Nanobody design against a Ferroglobus cobalamin-binding domain

The target is a cobalamin B12-binding domain protein from Ferroglobus. The site is a group of acidic loops beside a strand and the helix near the end of the chain. All structures and binding outcomes here come from computation, not measurement.

Target sequence: MAEKKRRLRVLIAKTGLDGHDKAAKILALYLRNAGYEVLYTGLRRTIDEIVKTAIEEDVDVIGLSFYSGVHLPATQELMQKLKEANVEDIVVVVGGVIPKKDVKKLKEMGVAEVFPVGTRIDHVLDFFKKLEEEICHD

Starting nanobody: QVQLQESGGGLVQAGGSLRLSCAASGSLSSAFSAGWYRQAPGKQREFVAISVGSHIKYAGSVKGRFTISRDNAKNTVYLQMNSLEPEDTAVYYCNVRYGRTRYWGQGTQVTVSA

Co-folded model of the target and the binder:
Amino acid sequence: MAEKKRRLRVLIAKTGLDGHDKAAKILALYLRNAGYEVLYTGLRRTIDEIVKTAIEEDVDVIGLSFYSGVHLPATQELMQKLKEANVEDIVVVVGGVIPKKDVKKLKEMGVAEVFPVGTRIDHVLDFFKKLEEEICHD
Amino acid sequence: QVQLQESGGGLVQAGGSLRLSCAASGSLSSAFSAGWYRQAPGKQREFVAISVGSHIKYAGSVKGRFTISRDNAKNTVYLQMNSLEPEDTAVYYCNVRYGRTRYWGQGTQVTVSA
């Protein structure tokens, strides 16, 4: 019998009226090619739907993708809902069109990392590699 | 089956300090996360602090006063609580996640008198 190393399970999600899904789909593809288990919600999910999916699928990471400027209130709602569900061990990352001044605000909410547009994909992949090394053990 | 045993609770005056310990029967170096929650009488259990790998989060009400840490050699996670306030009075629960399974301790009572 051989035990396989556990891989991160990542939920890539979009909420609100944002219709821009190419960056989220491309990120999901890069993460899948790196060997992670990746789920993508599709467009325009409510925060409640995202949290429900994250719990039901037992994900390790939620990545929110924003192109519509609602990143602060949507992320704050997500963090509150995760707190209410006692799943603060789910790691949250945020990406997309994120003004530089908002990166600190997101991290103060408990976001582990922020990937504004222009972030190199190898930097994003390095984050997931480091996280997996720290928390996924055989 | 992982067992978690909290200790270090007790009665302390406001402004005082306590260090809570949570001894795990499993290896903490293999844990996904380790953290602390608390529940005051008549209230829902609330988050206090958690370590997920190198990422540490604190509840806003305790940030700057409480510090989570762990000693992997002793398989123990700690909560150092400084500048305690009566509002910190609660049963404190250890939580450790191995793989996809979350384990809880039985709790330790912390009482902060004015």
């Amino acid at each position: 019998m051989a035990e396989k190393k556990r891989r991160l399970r990542v939920l890539i999600a979009k909420t609100g009226l944002d219709g821009h899904d190419k960056a989220a789909k491309i990120l999901a593809l890069y993460l899948r090619n790196a060997g992670y288990e990746v789920l993508y919600t599709g467009l325009r999910r409510t925060i409640d739907e995202i949290v429900k999916t994250a719990i039901e699928e037992d994900v390790d990471v939620i990545g929110l993708s924003f192109y519509s400027g609602v990143h602060l209130p949507a992320t704050q709602e997500l963090m509150q809902k995760l707190k209410e569900a006692n799943v603060e061990d789910i790691v949250v990352v945020v990406g997309g069109v994120i003004p530089k001044k908002d990166v600190k605000k997101l991290k103060e909410m408990g976001v582990a990392e922020v990937f504004p547009v222009g972030t190199r994909i190898d930097h994003v992949l390095d984050f997931f590699k480091k996280l997996e090394e720290e928390i996924c053990h055989d | 089956q992982v067992q978690l045993q909290e200790s270090g609770g007790g009665l302390v005056q406001a402004g005082g300090s306590l260090r809570l310990s949570c001894a795990a029967s499993g290896s903490l170096s293999s844990a996904f996360s380790a953290g602390w929650y608390r529940q005051a009488p008549g209230k829902q259990r609330e988050f206090v602090a958690i370590s997920v790998g190198s990422h540490i989060k604190y509840a806003g009400s305790v940030k700057g006063r409480f510090t989570i840490s762990r000693d992997n050699a002793k398989n123990t996670v700690y909560l150092q609580m400084n500048s305690l306030e009566p509002e910190d009075t609660a049963v404190y629960y250890c939580n450790v996640r191995y793989g996809r399974t979350r384990y809880w301790g039985q709790g330790t009572q912390v009482t902060v008198s004015a």

Numbering is sequential along each chain, not by an antibody scheme. Every mutation is in the binder, and each trial is made on and compared with the baseline, the best design so far.

1. Binder Val52 packs on target Asp89, Val91 and Ile135, and binder His55 on target Ala112. Is predicted binding preserved, improved or reduced by mutating valine 52 to phenylalanine and histidine 55 to tryptophan? Reduced. Trp55 gains target Phe127 and Leu131, but Phe52 keeps only Val91, and binder Ile50 loses target Glu88. Two larger rings may unsettle CDR2.

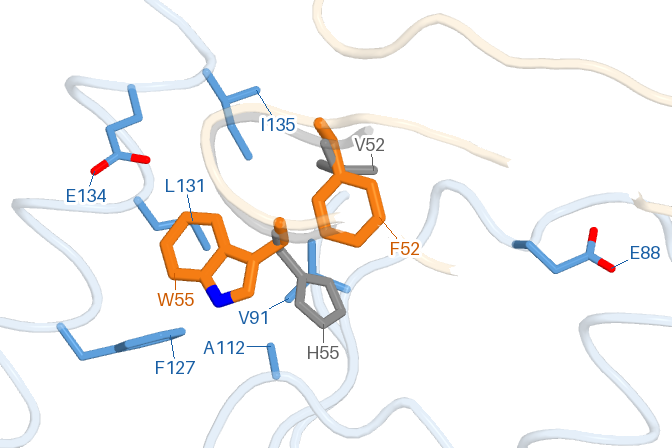
Valine 52 to phenylalanine and histidine 55 to tryptophan near target Val91, Ala112 and Phe127, with old side chains gray, new ones orange and target residues blue. Only one of the repeated predictions is pictured each time, with dashes for its possible hydrogen bonds; a bond that most other predictions lack is treated as absent in the text.

2. Binder Phe32 rests on target Asp60, Asp89 and Ile135, while binder Arg97 forms salt bridges with both aspartates. How do phenylalanine 32 to tryptophan and arginine 97 to glutamine affect the computed favourability of binding? It falls sharply. No reliable pose emerges; lost charge pairing or added bulk could be responsible.

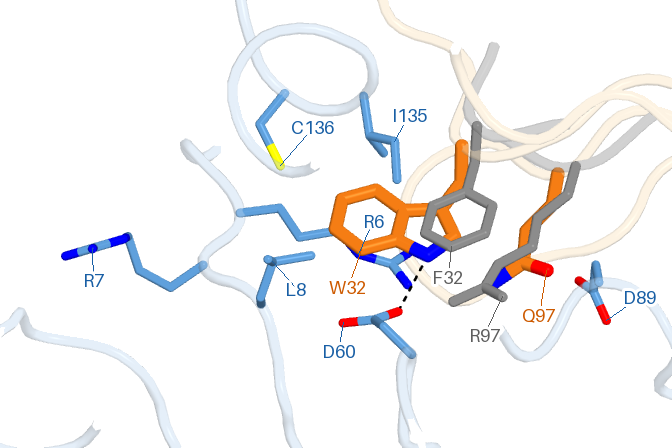
Phenylalanine 32 to tryptophan and arginine 97 to glutamine near target Asp60, Asp89 and Ile135.

3. Binder Ser33 grazes target Asp89, a partner of binder Arg97. With serine 33 to glutamate and arginine 97 to tyrosine, is binding predicted to be stronger? No, it appears much weaker. The binder cannot be placed confidently, plausibly because it gains an acid and loses a positive charge opposite acidic loops.

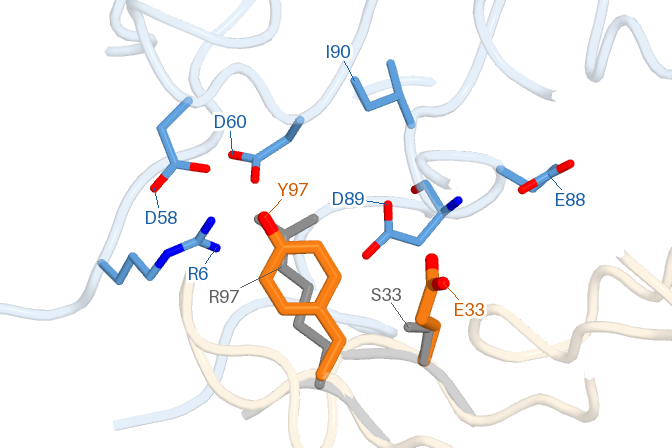
Serine 33 to glutamate and arginine 97 to tyrosine, overlaid on the baseline pose near target Asp60 and Asp89.

4. Binder Ser30 brushes target His137, and binder Gly53 lies lightly against target Glu134 and Ile135. How do serine 30 to arginine and glycine 53 to aspartate look for predicted binding? Very poor. The pose is uncertain, but an aspartate here may be cramped and repelled by Glu134.

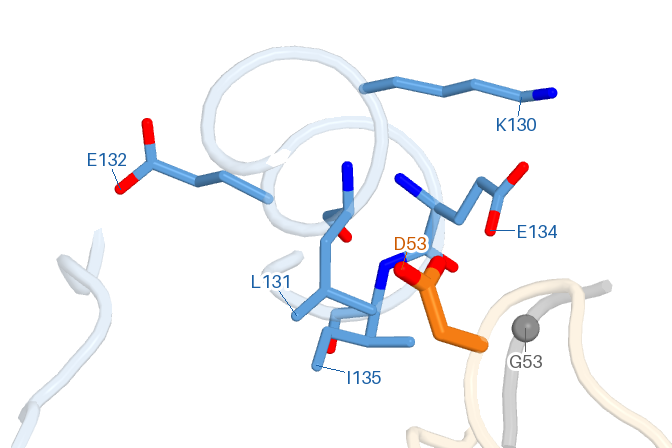
Glycine 53 to aspartate, overlaid on the baseline pose near target Glu134 and Ile135.

5. Binder Ile50 packs on target Glu88 and Asp89, with binder Ser33 at the edge of Asp89. Do serine 33 to aspartate and isoleucine 50 to methionine gain or lose predicted affinity? They lose a great deal. No dependable pose is found. An acid at 33 again faces like charge, though flexible methionine may also fit less well.

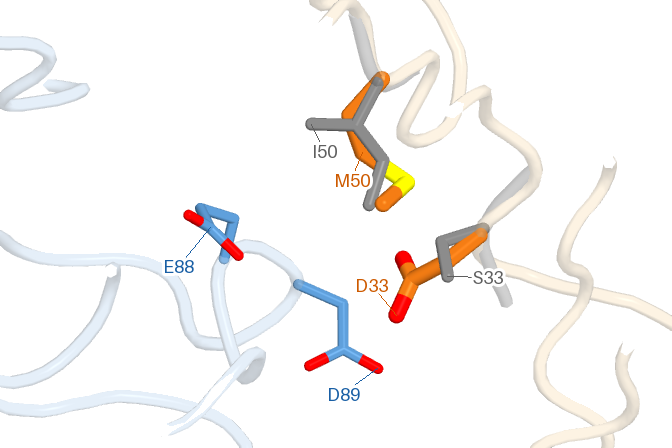
Serine 33 to aspartate and isoleucine 50 to methionine, overlaid on the baseline pose near target Glu88 and Asp89.

6. Binder Arg102 forms a salt bridge with target Asp89, and binder Ser30 skims target His137. Is modelled binding preserved, improved or reduced following serine 30 to threonine and arginine 102 to glutamine? Reduced. Thr30 packs on His137, but Gln102 finds no lasting partner, and binder Tyr37 loses target Asn86. Letting go of Asp89 probably costs more than threonine adds.

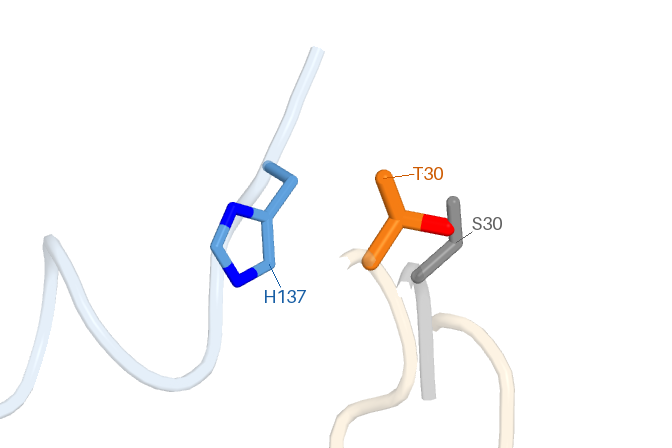
Serine 30 to threonine beside target His137.

7. Binder Phe32 lies against target Asp60, Asp89 and Ile135, and binder Lys57 hydrogen-bonds to the target's Glu88 backbone. How do phenylalanine 32 to tyrosine and lysine 57 to proline affect the computed favourability of binding? It goes up, and both enter the baseline. Tyr32 still packs on Asp60 and Ile135 and adds a hydrogen bond to Asp60. Pro57 makes little contact, so the new hydroxyl is the likelier benefit, though it is not tested alone.

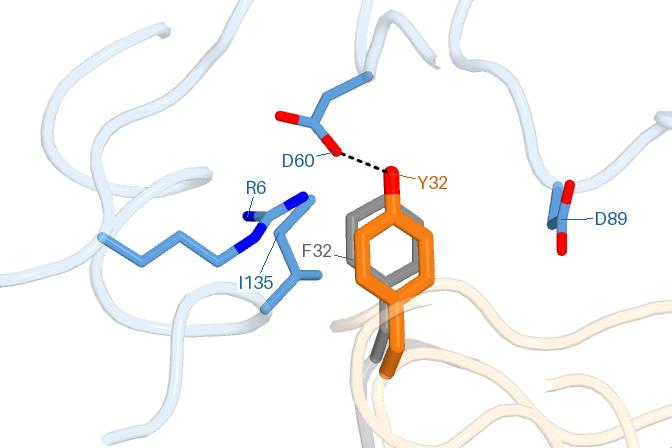
Phenylalanine 32 to tyrosine near target Asp60, Asp89 and Ile135.

8. Binder Arg97 now pairs with target Asp58 and Asp89, while binder Ser29 grazes target His137. With serine 29 to threonine and arginine 97 to glutamine, is binding predicted to be stronger? No, it appears far weaker. No trustworthy pose results. The threonine is a modest change, so suspicion falls on the lost salt bridges.

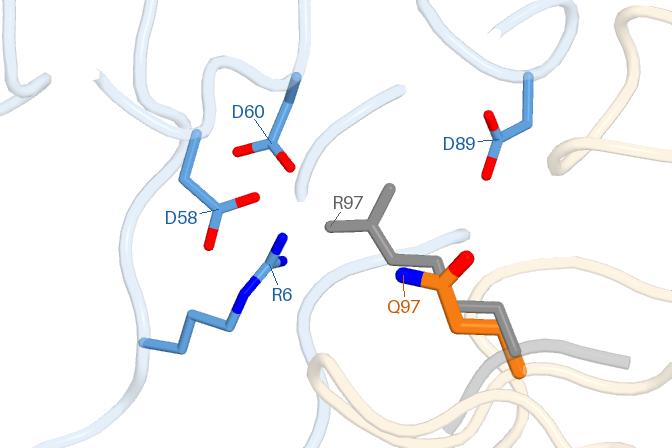
Arginine 97 to glutamine near target Asp58, Asp60 and Asp89.

9. Binder Ile50 rests on target Glu88 and Asp89, and binder Arg97 bridges target Asp58 and Asp89. How do isoleucine 50 to histidine and arginine 97 to tryptophan look for predicted binding? Very poor; it deteriorates greatly. The placement is uncertain, but neither ring is likely to replace arginine's charge among these acids.

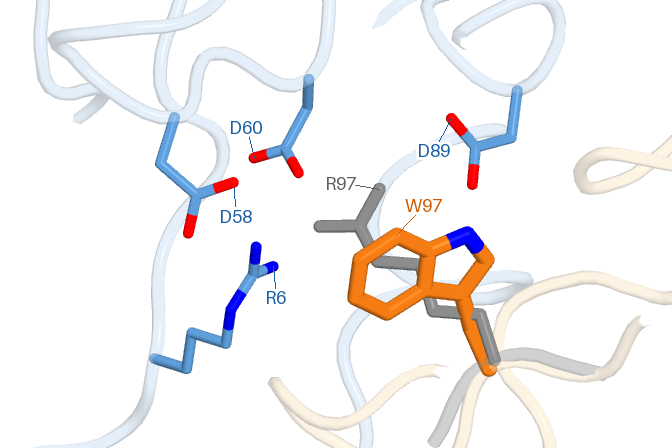
Arginine 97 to tryptophan, overlaid on the baseline pose near target Asp58 and Asp89.

10. Binder Tyr32 hydrogen-bonds to target Asp60. Binder His55 packs on target Val91 and Ala112 and bonds to the target's Gly110 backbone. Do tyrosine 32 to phenylalanine and histidine 55 to phenylalanine gain or lose predicted affinity? They lose affinity. Phe55 touches only Ala112, and binder Arg100 loses its salt bridge to target Asp58. Both new rings also give up a hydrogen bond, so either could contribute.

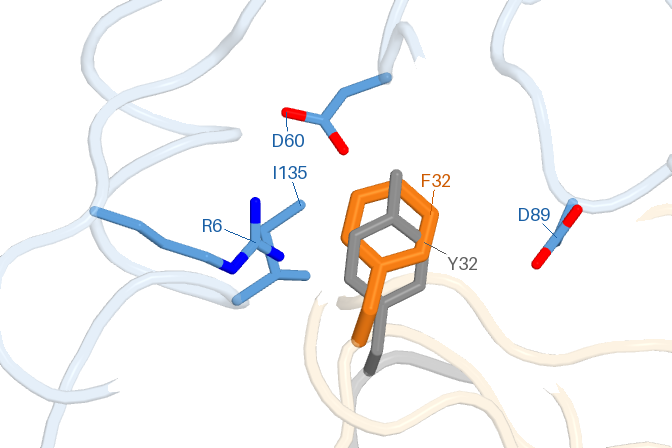
Tyrosine 32 to phenylalanine near target Asp60, Asp89 and Ile135.

11. Binder Ser30 sits at the fringe of target His137, and binder Ile50 covers target Glu88 and Asp89. Is modelled binding preserved, improved or reduced following serine 30 to threonine and isoleucine 50 to asparagine? Reduced. Thr30 again packs on His137, but Asn50 hardly meets either acid, suggesting that isoleucine's shape fills this spot better.

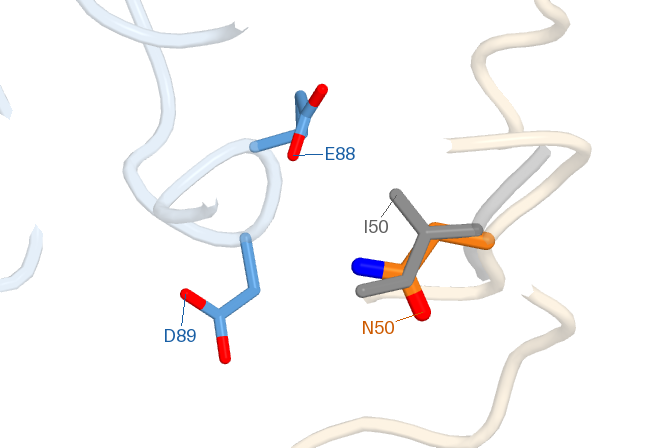
Isoleucine 50 to asparagine near target Glu88 and Asp89.

12. Binder Arg102 pairs with target Asp89, and binder Ser30 lies just within reach of target His137. How do serine 30 to arginine and arginine 102 to tyrosine affect the computed favourability of binding? It goes up, and both join the baseline. Tyr102 both packs on and hydrogen-bonds to Asp89, so holding this acid seems to matter more than charge at 102. Arg30 only brushes target His137 and Asp138; its acceptance here points toward Asp53 as the problem in trial 4.

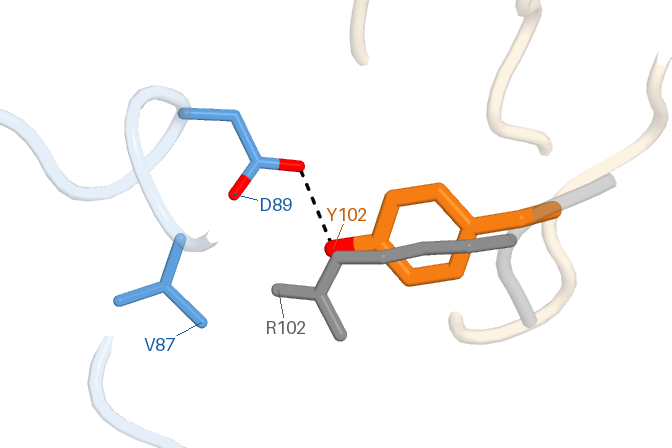
Arginine 102 to tyrosine near target Val87 and Asp89.

13. Binder Arg97 pairs with target Asp89, and binder Arg100 with target Asp58 and Asp60. With arginine 97 to lysine and arginine 100 to tyrosine, is binding predicted to be stronger? No, it appears much weaker. Tyr100 packs on target Arg6, Arg9 and Asp58, but neither new residue forms a salt bridge, which probably explains the drop. Lys97 still sits near the like charge of Arg6.

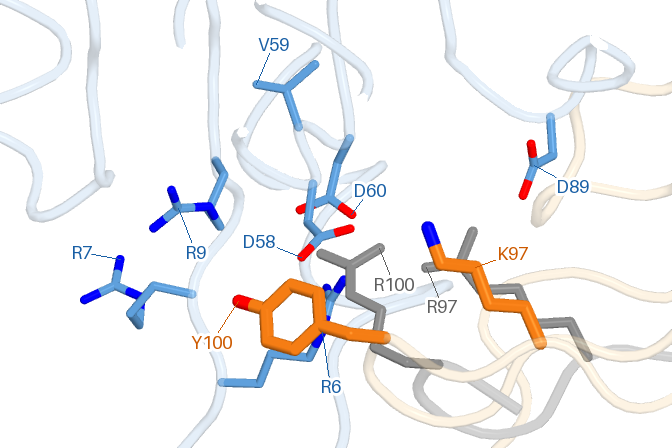
Arginine 97 to lysine and arginine 100 to tyrosine near target Arg6, Asp58, Asp60 and Asp89.

14. Binder Ala31 lightly touches target Glu134 and His137, as binder Pro57 does target Glu88. How do alanine 31 to tyrosine and proline 57 to phenylalanine look for predicted binding? Very poor. Phe57 packs on target Gly110, while Tyr31 gains nothing and binder Tyr32 loses its hydrogen bond to target Asp60. The rings may displace their neighbours, but the contacts do not explain so large a loss.

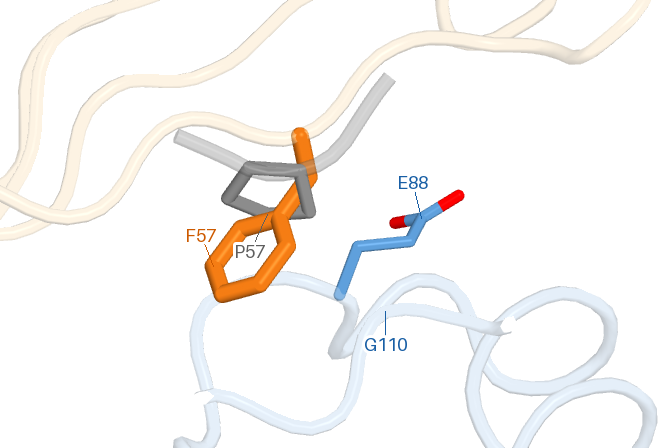
Proline 57 to phenylalanine near target Glu88 and Gly110.

15. Binder His55 contacts target Val91, Gly110 and Ala112, while binder Pro57 skims target Glu88. Do histidine 55 to phenylalanine and proline 57 to lysine gain or lose predicted affinity? They gain affinity, and both enter the baseline. Phe55 lies across target Gly110, Val111 and Ala112. The restored Lys57 packs on Glu88 and Gly110 and bonds to the Glu88 backbone. Since Phe55 was also part of trial 10, its value likely depends on the surrounding binder residues.

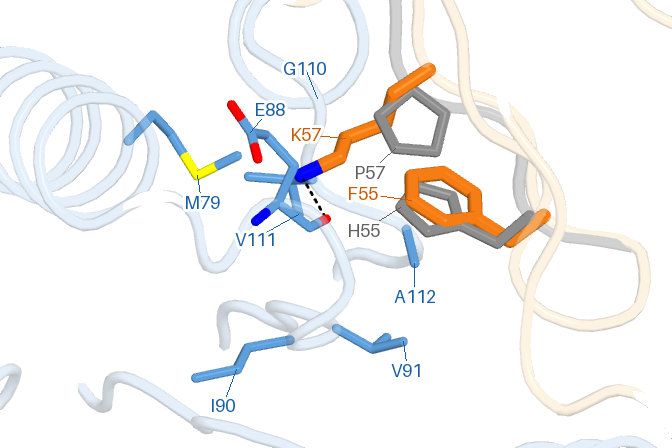
Histidine 55 to phenylalanine and proline 57 to lysine near target Glu88, Gly110, Val111 and Ala112.

16. Binder Gly53 grazes target Glu134 and Ile135, and binder Phe55 covers target Gly110 to Ala112. Is modelled binding preserved, improved or reduced following glycine 53 to alanine and phenylalanine 55 to tyrosine? Reduced. Tyr55 shifts toward target Phe127 and Leu131, as tryptophan did. Ala53 presses on Glu134, and binder Ser54 loses its hydrogen bonds to that residue, suggesting little room here.

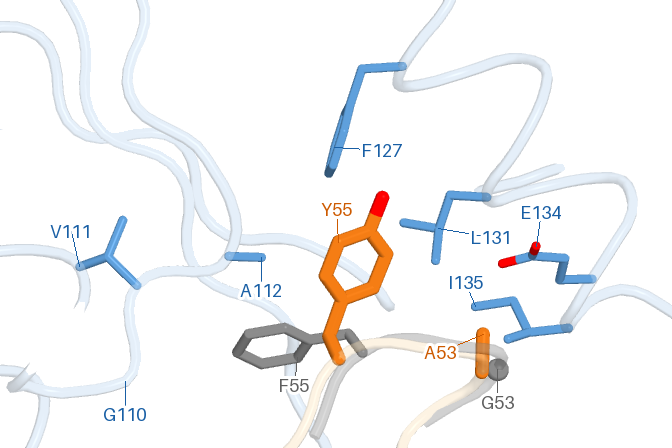
Glycine 53 to alanine and phenylalanine 55 to tyrosine near target Ala112, Phe127, Leu131 and Glu134.

The best design comes from trial 15. It has a confidently modelled interface and is predicted to bind far better than the start. Its net mutations are serine 30 to arginine, phenylalanine 32 to tyrosine, histidine 55 to phenylalanine and arginine 102 to tyrosine.

Final sequence: QVQLQESGGGLVQAGGSLRLSCAASGSLSRAYSAGWYRQAPGKQREFVAISVGSFIKYAGSVKGRFTISRDNAKNTVYLQMNSLEPEDTAVYYCNVRYGRTYYWGQGTQVTVSA

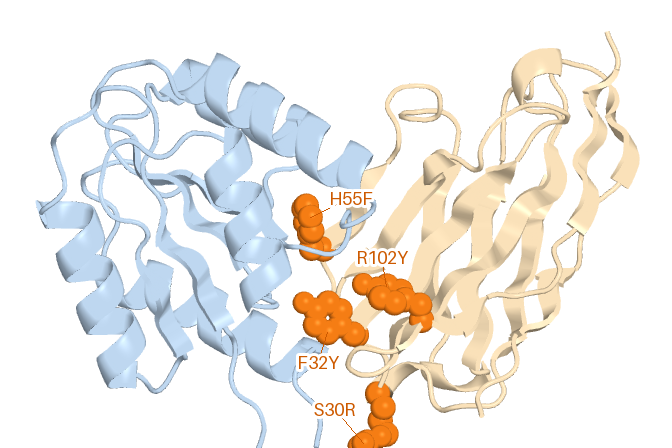
The whole final complex, with the target pale blue, the binder pale orange and side chains that differ from the start as orange spheres.

The predictions favor meeting this target's acids with arginines and tyrosines: binder Arg97 and Tyr102 at target Asp89, binder Arg100 at target Asp58, and binder Tyr32 at target Asp60. Binder Tyr37, Phe47 and Lys57 surround target Glu88. In CDR2, compact hydrophobic Ile50 and Val52 pack around target Asp89 and Val91, Phe55 covers target Gly110 to Ala112, and Ser54, beside a small Gly53, hydrogen-bonds to target Glu134.

Because mutations came in pairs, these preferences remain inferences. The predictions argue most consistently against replacing binder Arg97, even with lysine. They also disfavor acids at binder positions 33 and 53, the replacements tried for Ile50, rings larger than phenylalanine at 55, and added bulk at 31 or 52.